Biochemist: How does a nanobody grip a helical surface where lysines and carboxylates sit among hydrophobic side chains? Burying a charge without a partner is costly, and exposed hydrocarbon gains little. That is the problem posed by this plasmid stabilization protein from the Parcubacteria group.

The target, possibly one domain of the protein: MSLDANWELSVDPKVYKELSKIPKDYADKIIGVIESLAFDPYAGDIEKIKDEQCVWRRRVGRYRIFYELYPDSKLVSVFHIEIRGSKTY

The starting nanobody: EVQLVESGGGVVQPGGSLRLSCVASRIDSNIYVAAWYRQTPGNQRDWLATIYNIGPTSYADSVKGRFTVSRDNAKNTVYLQMNSLRPEDTALYYCRDVVDDYWGQGTLVTVSS

This is the structural model for those sequences.
């Protein structure tokens, strides 16, 4: 069975910088979840952010992936990783 | 449920080559991020390489330049091409689905004259 992405995935370069600050094993898991958004951005432990039209959050253990969804253009735009237990907010 | 199956292990002479395969069994399963590890008796599993759909492949220093990971998404298969094999590469080789943390049973590689 082949992989067949239905959405265009865009990842802000800032996200890779954020991931470089955590252990590789966890970063690899988060990257895999980010990649999976191109196949189904509605899967997993997700929440639409209140008072934001396009912004969603997906929880992966202690981490949260923030992304914008644009269904009309089939675009997923990942722009932030929140690292729980970090002083960076 | 995803099952991973490694194959392609065997006995090879020093300086030889082998190609390992890792196949995911479920029709609707995707391997987004895959990694290869190896293990010798009495030691922890050693990370060798990780392949992504986005971004460059990464390698442990001990295998960089000799091992190449690739994937064939049409076959839901990940490969490890091992060149210039040395006796110290003798190990049980594992494939891992990093996102869902599934491991295969391993395939044995023996590098010996």
């Amino acid at each position: 069975m082949s992989l067949d992405a239905n959405w265009e995935l865009s990842v802000d370069p800032k996200v890779y910088k954020e991931l470089s600050k955590i252990p590789k094993d966890y970063a690899d898991k988060i990257i895999g979840v980010i990649e999976s958004l191109a196949f189904d951005p509605y899967a997993g432990d997700i929440e639409k952010i209140k008072d934001e039209q396009c912004v969603w959050r997906r929880r992966v253990g202690r981490y949260r992936i923030f992304y914008e969804l644009y269904p009309d253009s089939k675009l997923v735009s990942v722009f932030h990783i929140e690292i729980r237990g970090s002083k960076t907010y | 449920e995803v099952q991973l199956v490694e194959s392609g292990g065997g006995v090879v002479q020093p300086g030889g080559s082998l190609r390992l395969s890792c196949v995911a069994s479920r029709i609707d399963s995707n391997i987004y991020v895959a990694a290869w590890y190896r293990q010798t008796p009495g030691n922890q599993r050693d990370w060798l390489a990780t392949i992504y759909n986005i971004g460059p492949t990464s390698y442990a220093d001990s295998v960089k330049g000799r091992f190449t990971v690739s994937r064939d998404n049409a076959k839901n298969t990940v490969y490890l091409q091992m060149n210039s094999l040395r006796p110290e590469d003798t190990a049980l080789y594992y494939c891992r689905d990093v996102v869902d943390d599934y491991w295969g049973q391993g395939t044995l590689v023996t590098v010996s004259s």

Structural biologist: The structures and the effects of mutations all come from computation, not from experiment. Numbering is sequential along each chain and follows no antibody scheme.

Biochemist: What does Arg96Tyr do in the binder's CDR3?

Structural biologist: It is predicted to be strongly deleterious. Arg96 forms a salt bridge with target Asp25, and with tyrosine the model finds no reliable pose. A neutral ring cannot replace that charge pairing, which may be the reason.

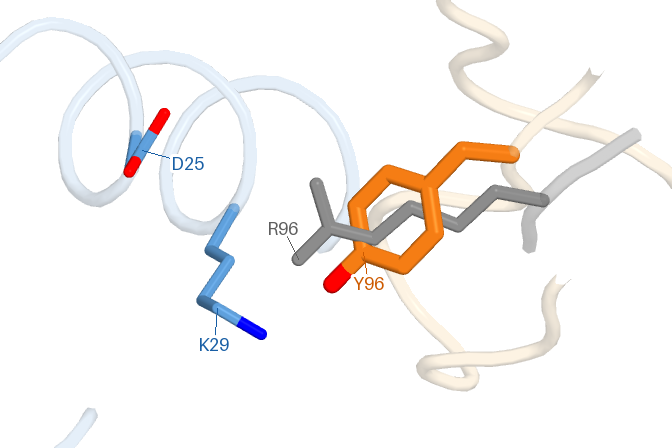
Arg96Tyr near target Asp25 and Lys29, with the old side chain gray, the new one orange and target residues blue. These views use one predicted model apiece and draw its polar contacts as dashes; the text goes by what most predictions agree on, which may be fewer bonds.

Biochemist: And Val98Met, in the same loop?

Structural biologist: This variant outperforms the start in silico and becomes the incumbent. Valine lies against target Asp28 and Lys29, whereas methionine lies against Asp25 and Asp28. Binder Thr50 also gains packing on target Asp28, while binder Ile27 leaves target Met1. A longer, flexible side chain plausibly fits better along the carbon portions of those aspartates.

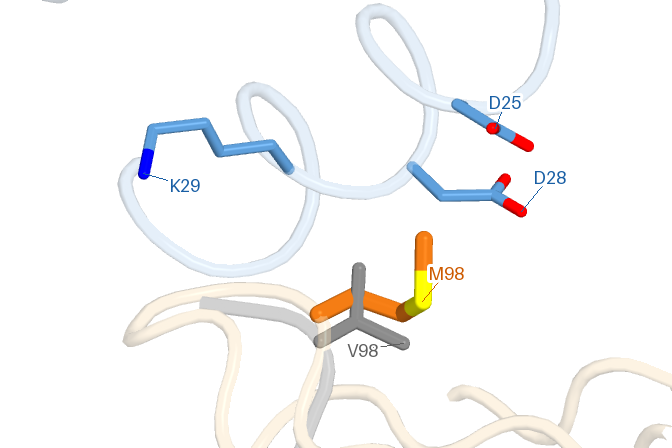
Val98Met beside target Asp25, Asp28 and Lys29.

Biochemist: What about Val33Ala/Ile54Phe, in CDR1 and CDR2?

Structural biologist: The pair is predicted to be very harmful, and no trustworthy complex emerges. Val33 covers target Asp28, Ile31 and Gly32. Ile54 packs against target Leu9, Ile31 and Glu35, with a backbone hydrogen bond to that glutamate. Alanine could leave a gap and phenylalanine could crowd the patch, but their effects cannot be separated.

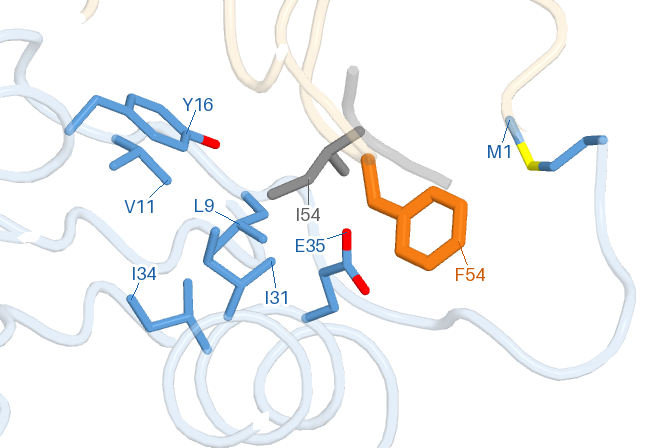
Ile54Phe among target Leu9, Val11, Tyr16, Ile31, Ile34 and Glu35.

Biochemist: Suppose the binder takes Asp28Asn/Ser58Asp.

Structural biologist: It underperforms badly in silico, with an uncertain pose. The binder's own Asp28, in CDR1, has no consistent target contact, and Ser58 in CDR2 only grazes target Lys24 in the incumbent. An aspartate near a lysine sounds attractive, and these contacts do not explain the loss.

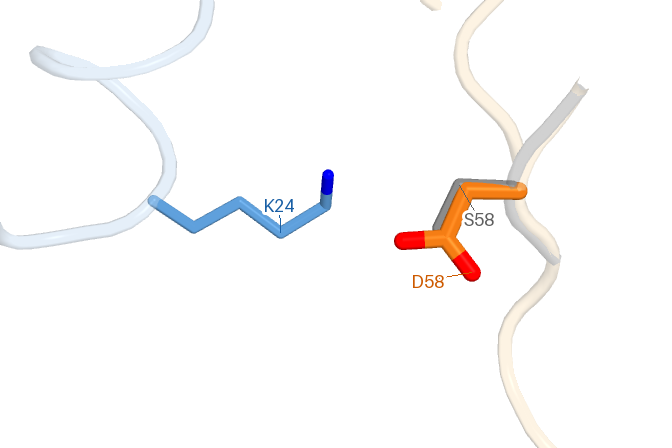
Ser58Asp near target Lys24, with the variant overlaid on the earlier pose.

Biochemist: How does Tyr52Ser fare in CDR2?

Structural biologist: It is predicted to be highly deleterious. Tyr52 hydrogen bonds to target Lys24 and Asp28 while packing against Asp28 and Ile31, and the serine variant has no dependable placement. Serine keeps a hydroxyl, but probably lacks both the reach and the ring surface to serve those partners.

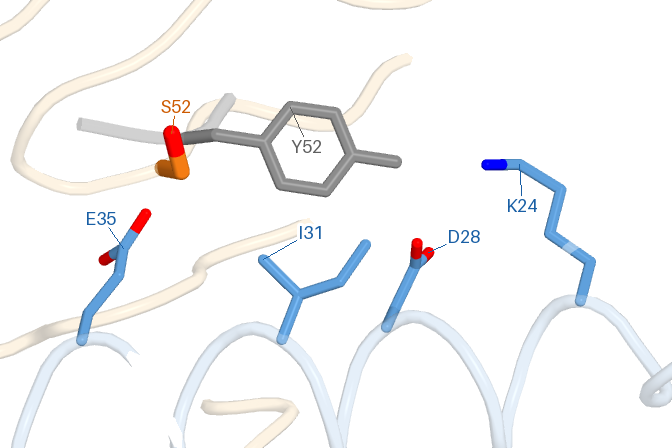
Tyr52Ser overlaid on the earlier pose, near target Lys24, Asp28, Ile31 and Glu35.

Biochemist: And Tyr32Val/Thr50Tyr, in CDR1 and CDR2?

Structural biologist: A large deleterious effect is predicted, with no convincing pose. Tyr32 spreads over target Gly32, Glu35, Ser36 and Phe39, and Thr50 hydrogen bonds to target Asp28. Valine may be too short for the first site, or tyrosine too bulky for the second.

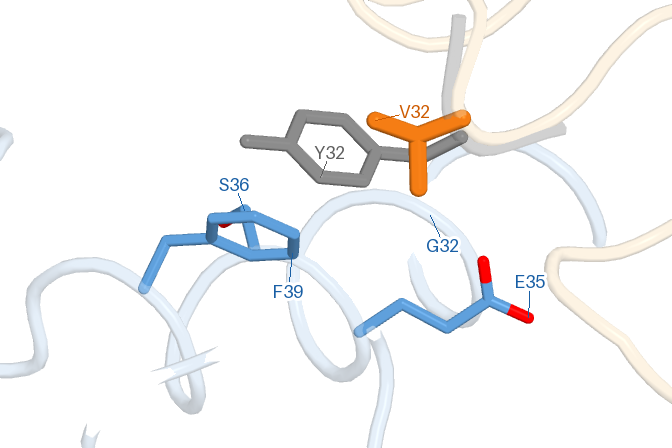
Tyr32Val overlaid on the earlier pose, near target Gly32, Glu35, Ser36 and Phe39.

Biochemist: What happens with Tyr32Leu/Gly55Arg?

Structural biologist: Together they are predicted to be beneficial, and both enter the incumbent. Leucine gives up target Gly32 but keeps Glu35, Ser36 and Phe39, so an aromatic ring appears unnecessary here. In CDR2, where glycine had no stable contact, Arg55 packs against target Tyr16. That extends the interface, though either mutation could supply the gain.

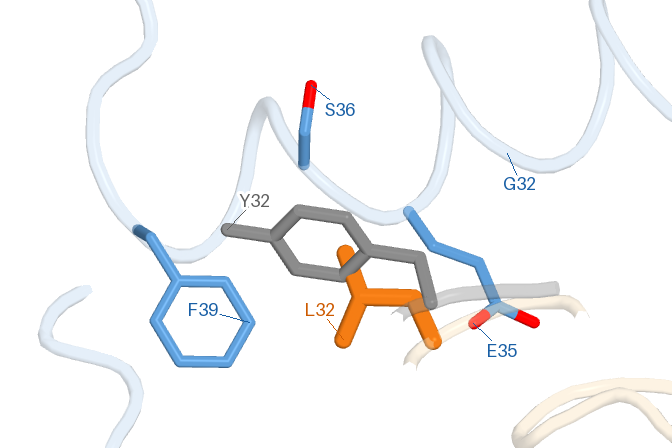
Tyr32Leu against target Gly32, Glu35, Ser36 and Phe39.

Biochemist: What about Thr50Ala alone?

Structural biologist: That is predicted to be very harmful. Threonine both packs on and hydrogen bonds to target Asp28, and with alanine the complex is no longer placed reliably. I infer that the carboxylate needs a compact hydrogen bond donor here, which would also fit the earlier result with tyrosine.

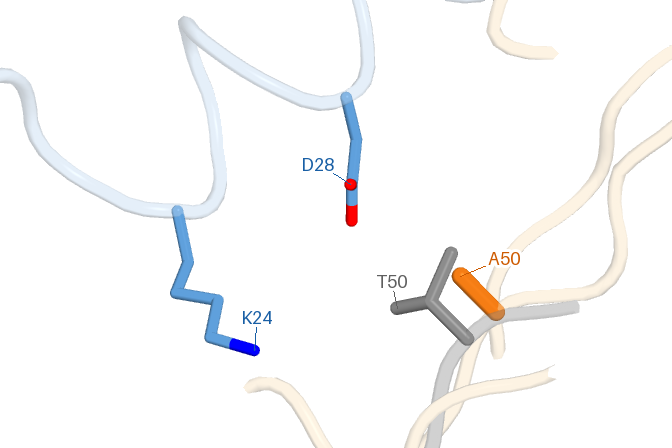
Thr50Ala near target Lys24 and Asp28.

Biochemist: And Tyr52Leu?

Structural biologist: It falls far short of the incumbent in silico, without a credible pose. Leucine offers hydrocarbon for target Ile31, but cannot make tyrosine's hydrogen bonds to Lys24 and Asp28. Taken with serine, this suggests that neither a short polar group nor hydrophobic bulk is enough.

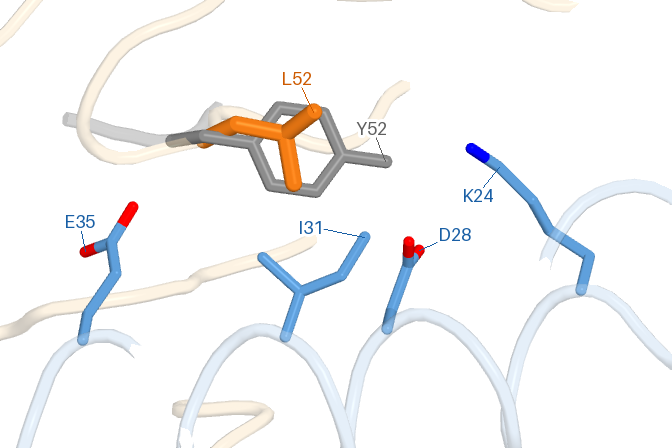
Tyr52Leu overlaid on the earlier pose, near target Lys24, Asp28, Ile31 and Glu35.

Biochemist: In CDR3, what does Asp101Ile do?

Structural biologist: The prediction is strongly deleterious. Asp101 rests against target Lys29 and forms a salt bridge with it, while the isoleucine variant has no secure pose. Losing the charge pair may matter, or a branched hydrophobic residue may disturb the loop.

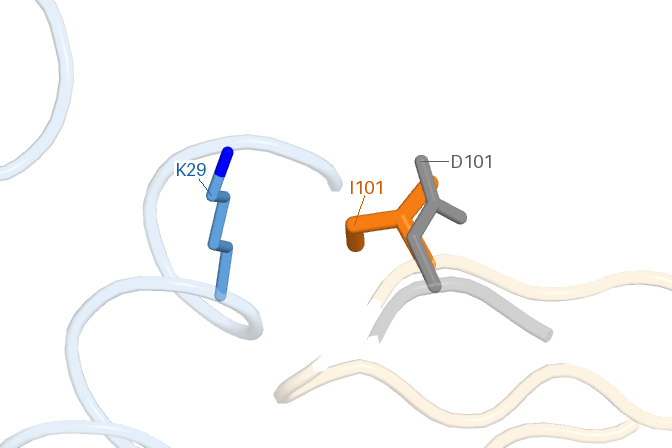
Asp101Ile near target Lys29.

Biochemist: How about Leu32Asn in CDR1?

Structural biologist: This is predicted to be severely harmful. Leucine packs against target Glu35, Ser36 and Phe39, and asparagine leaves the docking unresolved. The two are similar in size, so polarity is the likely cause: an amide is a poor cover for a phenyl ring, where leucine and tyrosine both offer nonpolar surface.

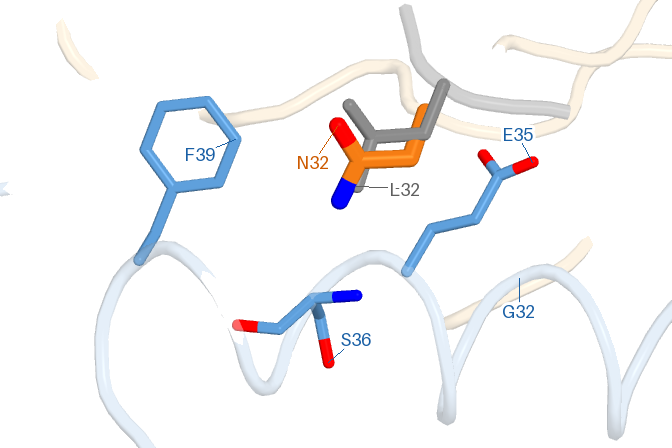
Leu32Asn near target Gly32, Glu35, Ser36 and Phe39.

Biochemist: What of Asn30Lys/Asp100Asn, in CDR1 and CDR3?

Structural biologist: It outperforms the incumbent by a wide margin in silico and replaces it. Asn30 had no persistent contact in that design, whereas Lys30 packs on target Phe39, presumably using its methylene chain. Position 100 has no lasting contact either way.

Meanwhile, target Lys29 loses its packing with binder Met98, its salt bridge with Asp101 and its closeness to the like charge of Arg96. Relief of that repulsion may help, and the bridge appears dispensable in this design. Neither mutation can be credited alone.

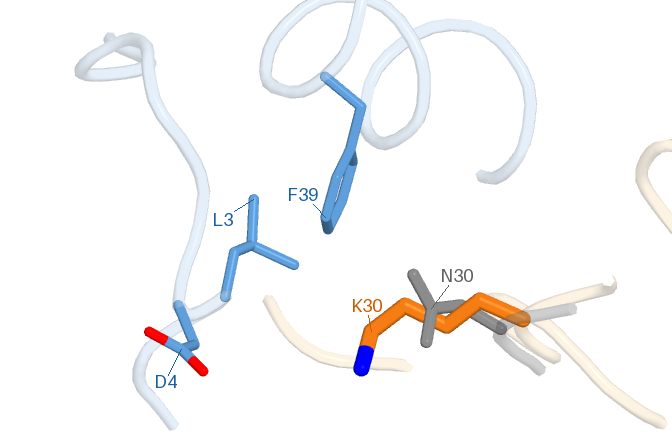
Asn30Lys near target Leu3, Asp4 and Phe39.

Biochemist: And Ser58Gly in CDR2?

Structural biologist: It is predicted to be markedly deleterious. Serine just brushes target Lys24, and glycine makes no regular contact. So small a loss hardly explains the result, although glycine might loosen the backbone.

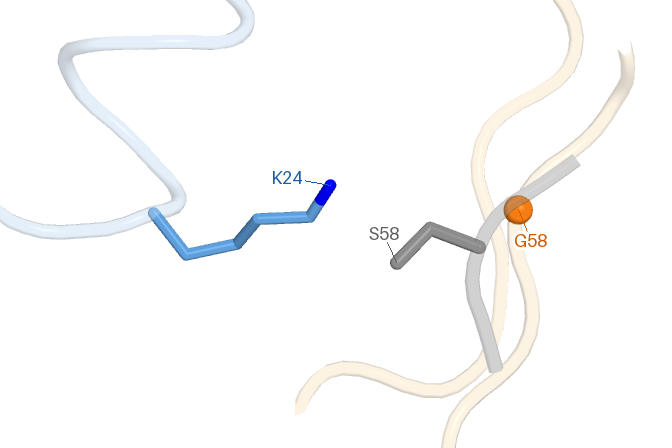
Ser58Gly near target Lys24.

Biochemist: What does Val33Ile/Asn53Ser do across CDR1 and CDR2?

Structural biologist: The variant underperforms substantially in silico. Ile33 keeps target Gly32 and picks up Glu35, but loses valine's contacts with Asp28 and Ile31. Ser53 preserves the hydrogen bonds to target Glu35, including the backbone one, but lacks asparagine's packing on Leu3 and Glu35.

Binder Lys30, Leu32 and Met98 also lose target Phe39, Glu35 and Asp25, respectively, while Met98 and Asp101 regain Lys29. The binder seems to shift, and the restored salt bridge does not make up for the lost packing.

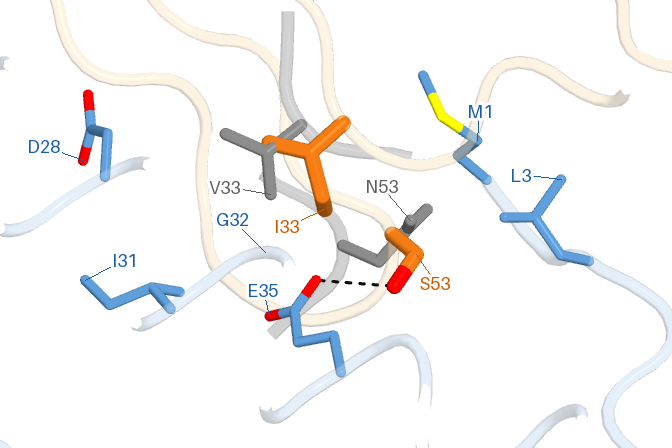
Val33Ile/Asn53Ser among target Met1, Leu3, Asp28, Ile31, Gly32 and Glu35.

Biochemist: And Tyr52Gly/Arg55Lys, both in CDR2?

Structural biologist: They are predicted to be very harmful, leaving the pose in doubt. Glycine removes the side chain that serves target Lys24, Asp28 and Ile31, while lysine replaces the arginine on Tyr16. The other substitutions at 52 make glycine the likelier cause, but lysine is not tested alone.

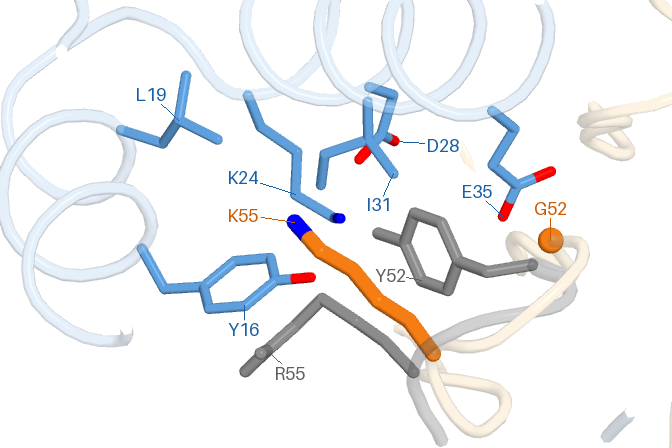
Tyr52Gly/Arg55Lys overlaid on the earlier pose, near target Tyr16, Leu19, Lys24, Asp28, Ile31 and Glu35.

Biochemist: How does Lys30Leu/Tyr52Thr compare?

Structural biologist: In silico it underperforms heavily, with no well-defined complex. Leucine might cover target Phe39 as Lys30 does, but threonine, like serine, is probably too short to link target Lys24, Asp28 and Ile31. The pair therefore says little about position 30.

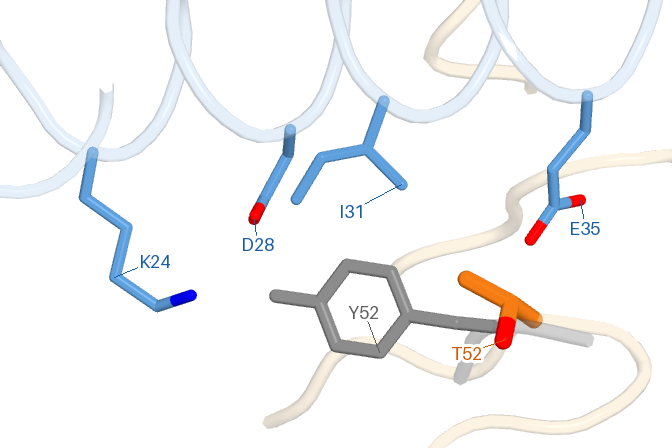
Tyr52Thr overlaid on the earlier pose, near target Lys24, Asp28, Ile31 and Glu35.

Biochemist: What about Val33Ile/Thr50Lys?

Structural biologist: The combination is predicted to be strongly deleterious, and its placement is unreliable. Val33 and Thr50 both sit against target Asp28, and both replacements are larger. Lysine could in principle pair with the carboxylate, but may not fit where threonine makes its hydrogen bond. Either mutation could be responsible.

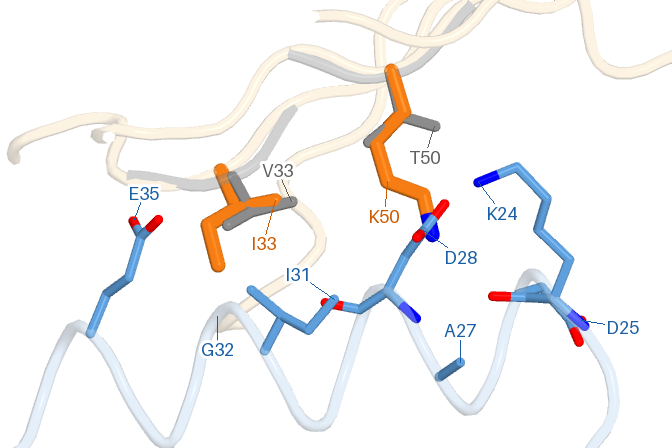
Val33Ile/Thr50Lys overlaid on the earlier pose, near target Lys24, Asp25, Asp28, Ile31, Gly32 and Glu35.

Biochemist: And Arg55Ile in CDR2?

Structural biologist: It is predicted to be essentially neutral, so the incumbent keeps arginine. Both side chains pack against target Tyr16, suggesting that this contact depends on carbon surface more than on positive charge.

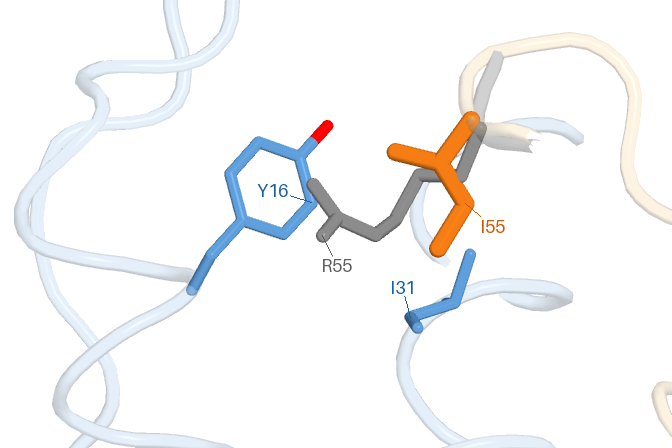
Arg55Ile near target Tyr16 and Ile31.

Biochemist: Which design comes out best overall?

Structural biologist: The one carrying Asn30Lys/Tyr32Leu/Gly55Arg/Val98Met/Asp100Asn. It far outperforms the start in silico, and its interface is predicted with confidence.

Its sequence: EVQLVESGGGVVQPGGSLRLSCVASRIDSKILVAAWYRQTPGNQRDWLATIYNIRPTSYADSVKGRFTVSRDNAKNTVYLQMNSLRPEDTALYYCRDMVNDYWGQGTLVTVSS

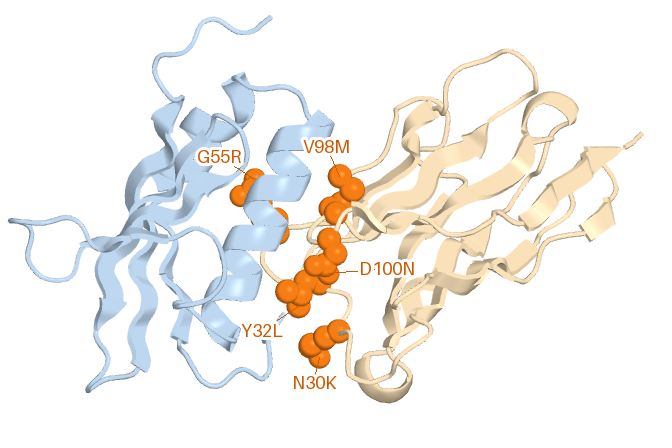
The whole final complex, with the target pale blue, the binder pale orange and side chains that differ from the start as orange spheres.

Biochemist: So what does this target want from a binder?

Structural biologist: The predictions favor a close fit along the helical face from target Lys24 to Phe39. At its center, target Asp28 takes hydrogen bonds from a compact Thr50 and from Tyr52, whose length and ring also serve Lys24 and Ile31. Binder Val33 and Ile54 cover target Ile31, Asn53 and the backbone of Ile54 engage Glu35, and framework Trp47 rests on Lys24.

Around that center, they favor side chains with ample carbon surface: Leu32 and Lys30 on target Phe39, arginine or isoleucine at 55 on Tyr16, Met98 along Asp25 and Asp28, and Val99 over Gly32. Asn100 accompanies Lys30, though its own contribution is unknown.

They disfavor replacing Tyr52 or Thr50, putting a small polar amide at 32 and, on the evidence of paired mutations only, resizing Val33. Ser58, Arg96 and Asp101 are also best retained, since substitutions there are predicted to be harmful even though the final interface shows little direct role for them.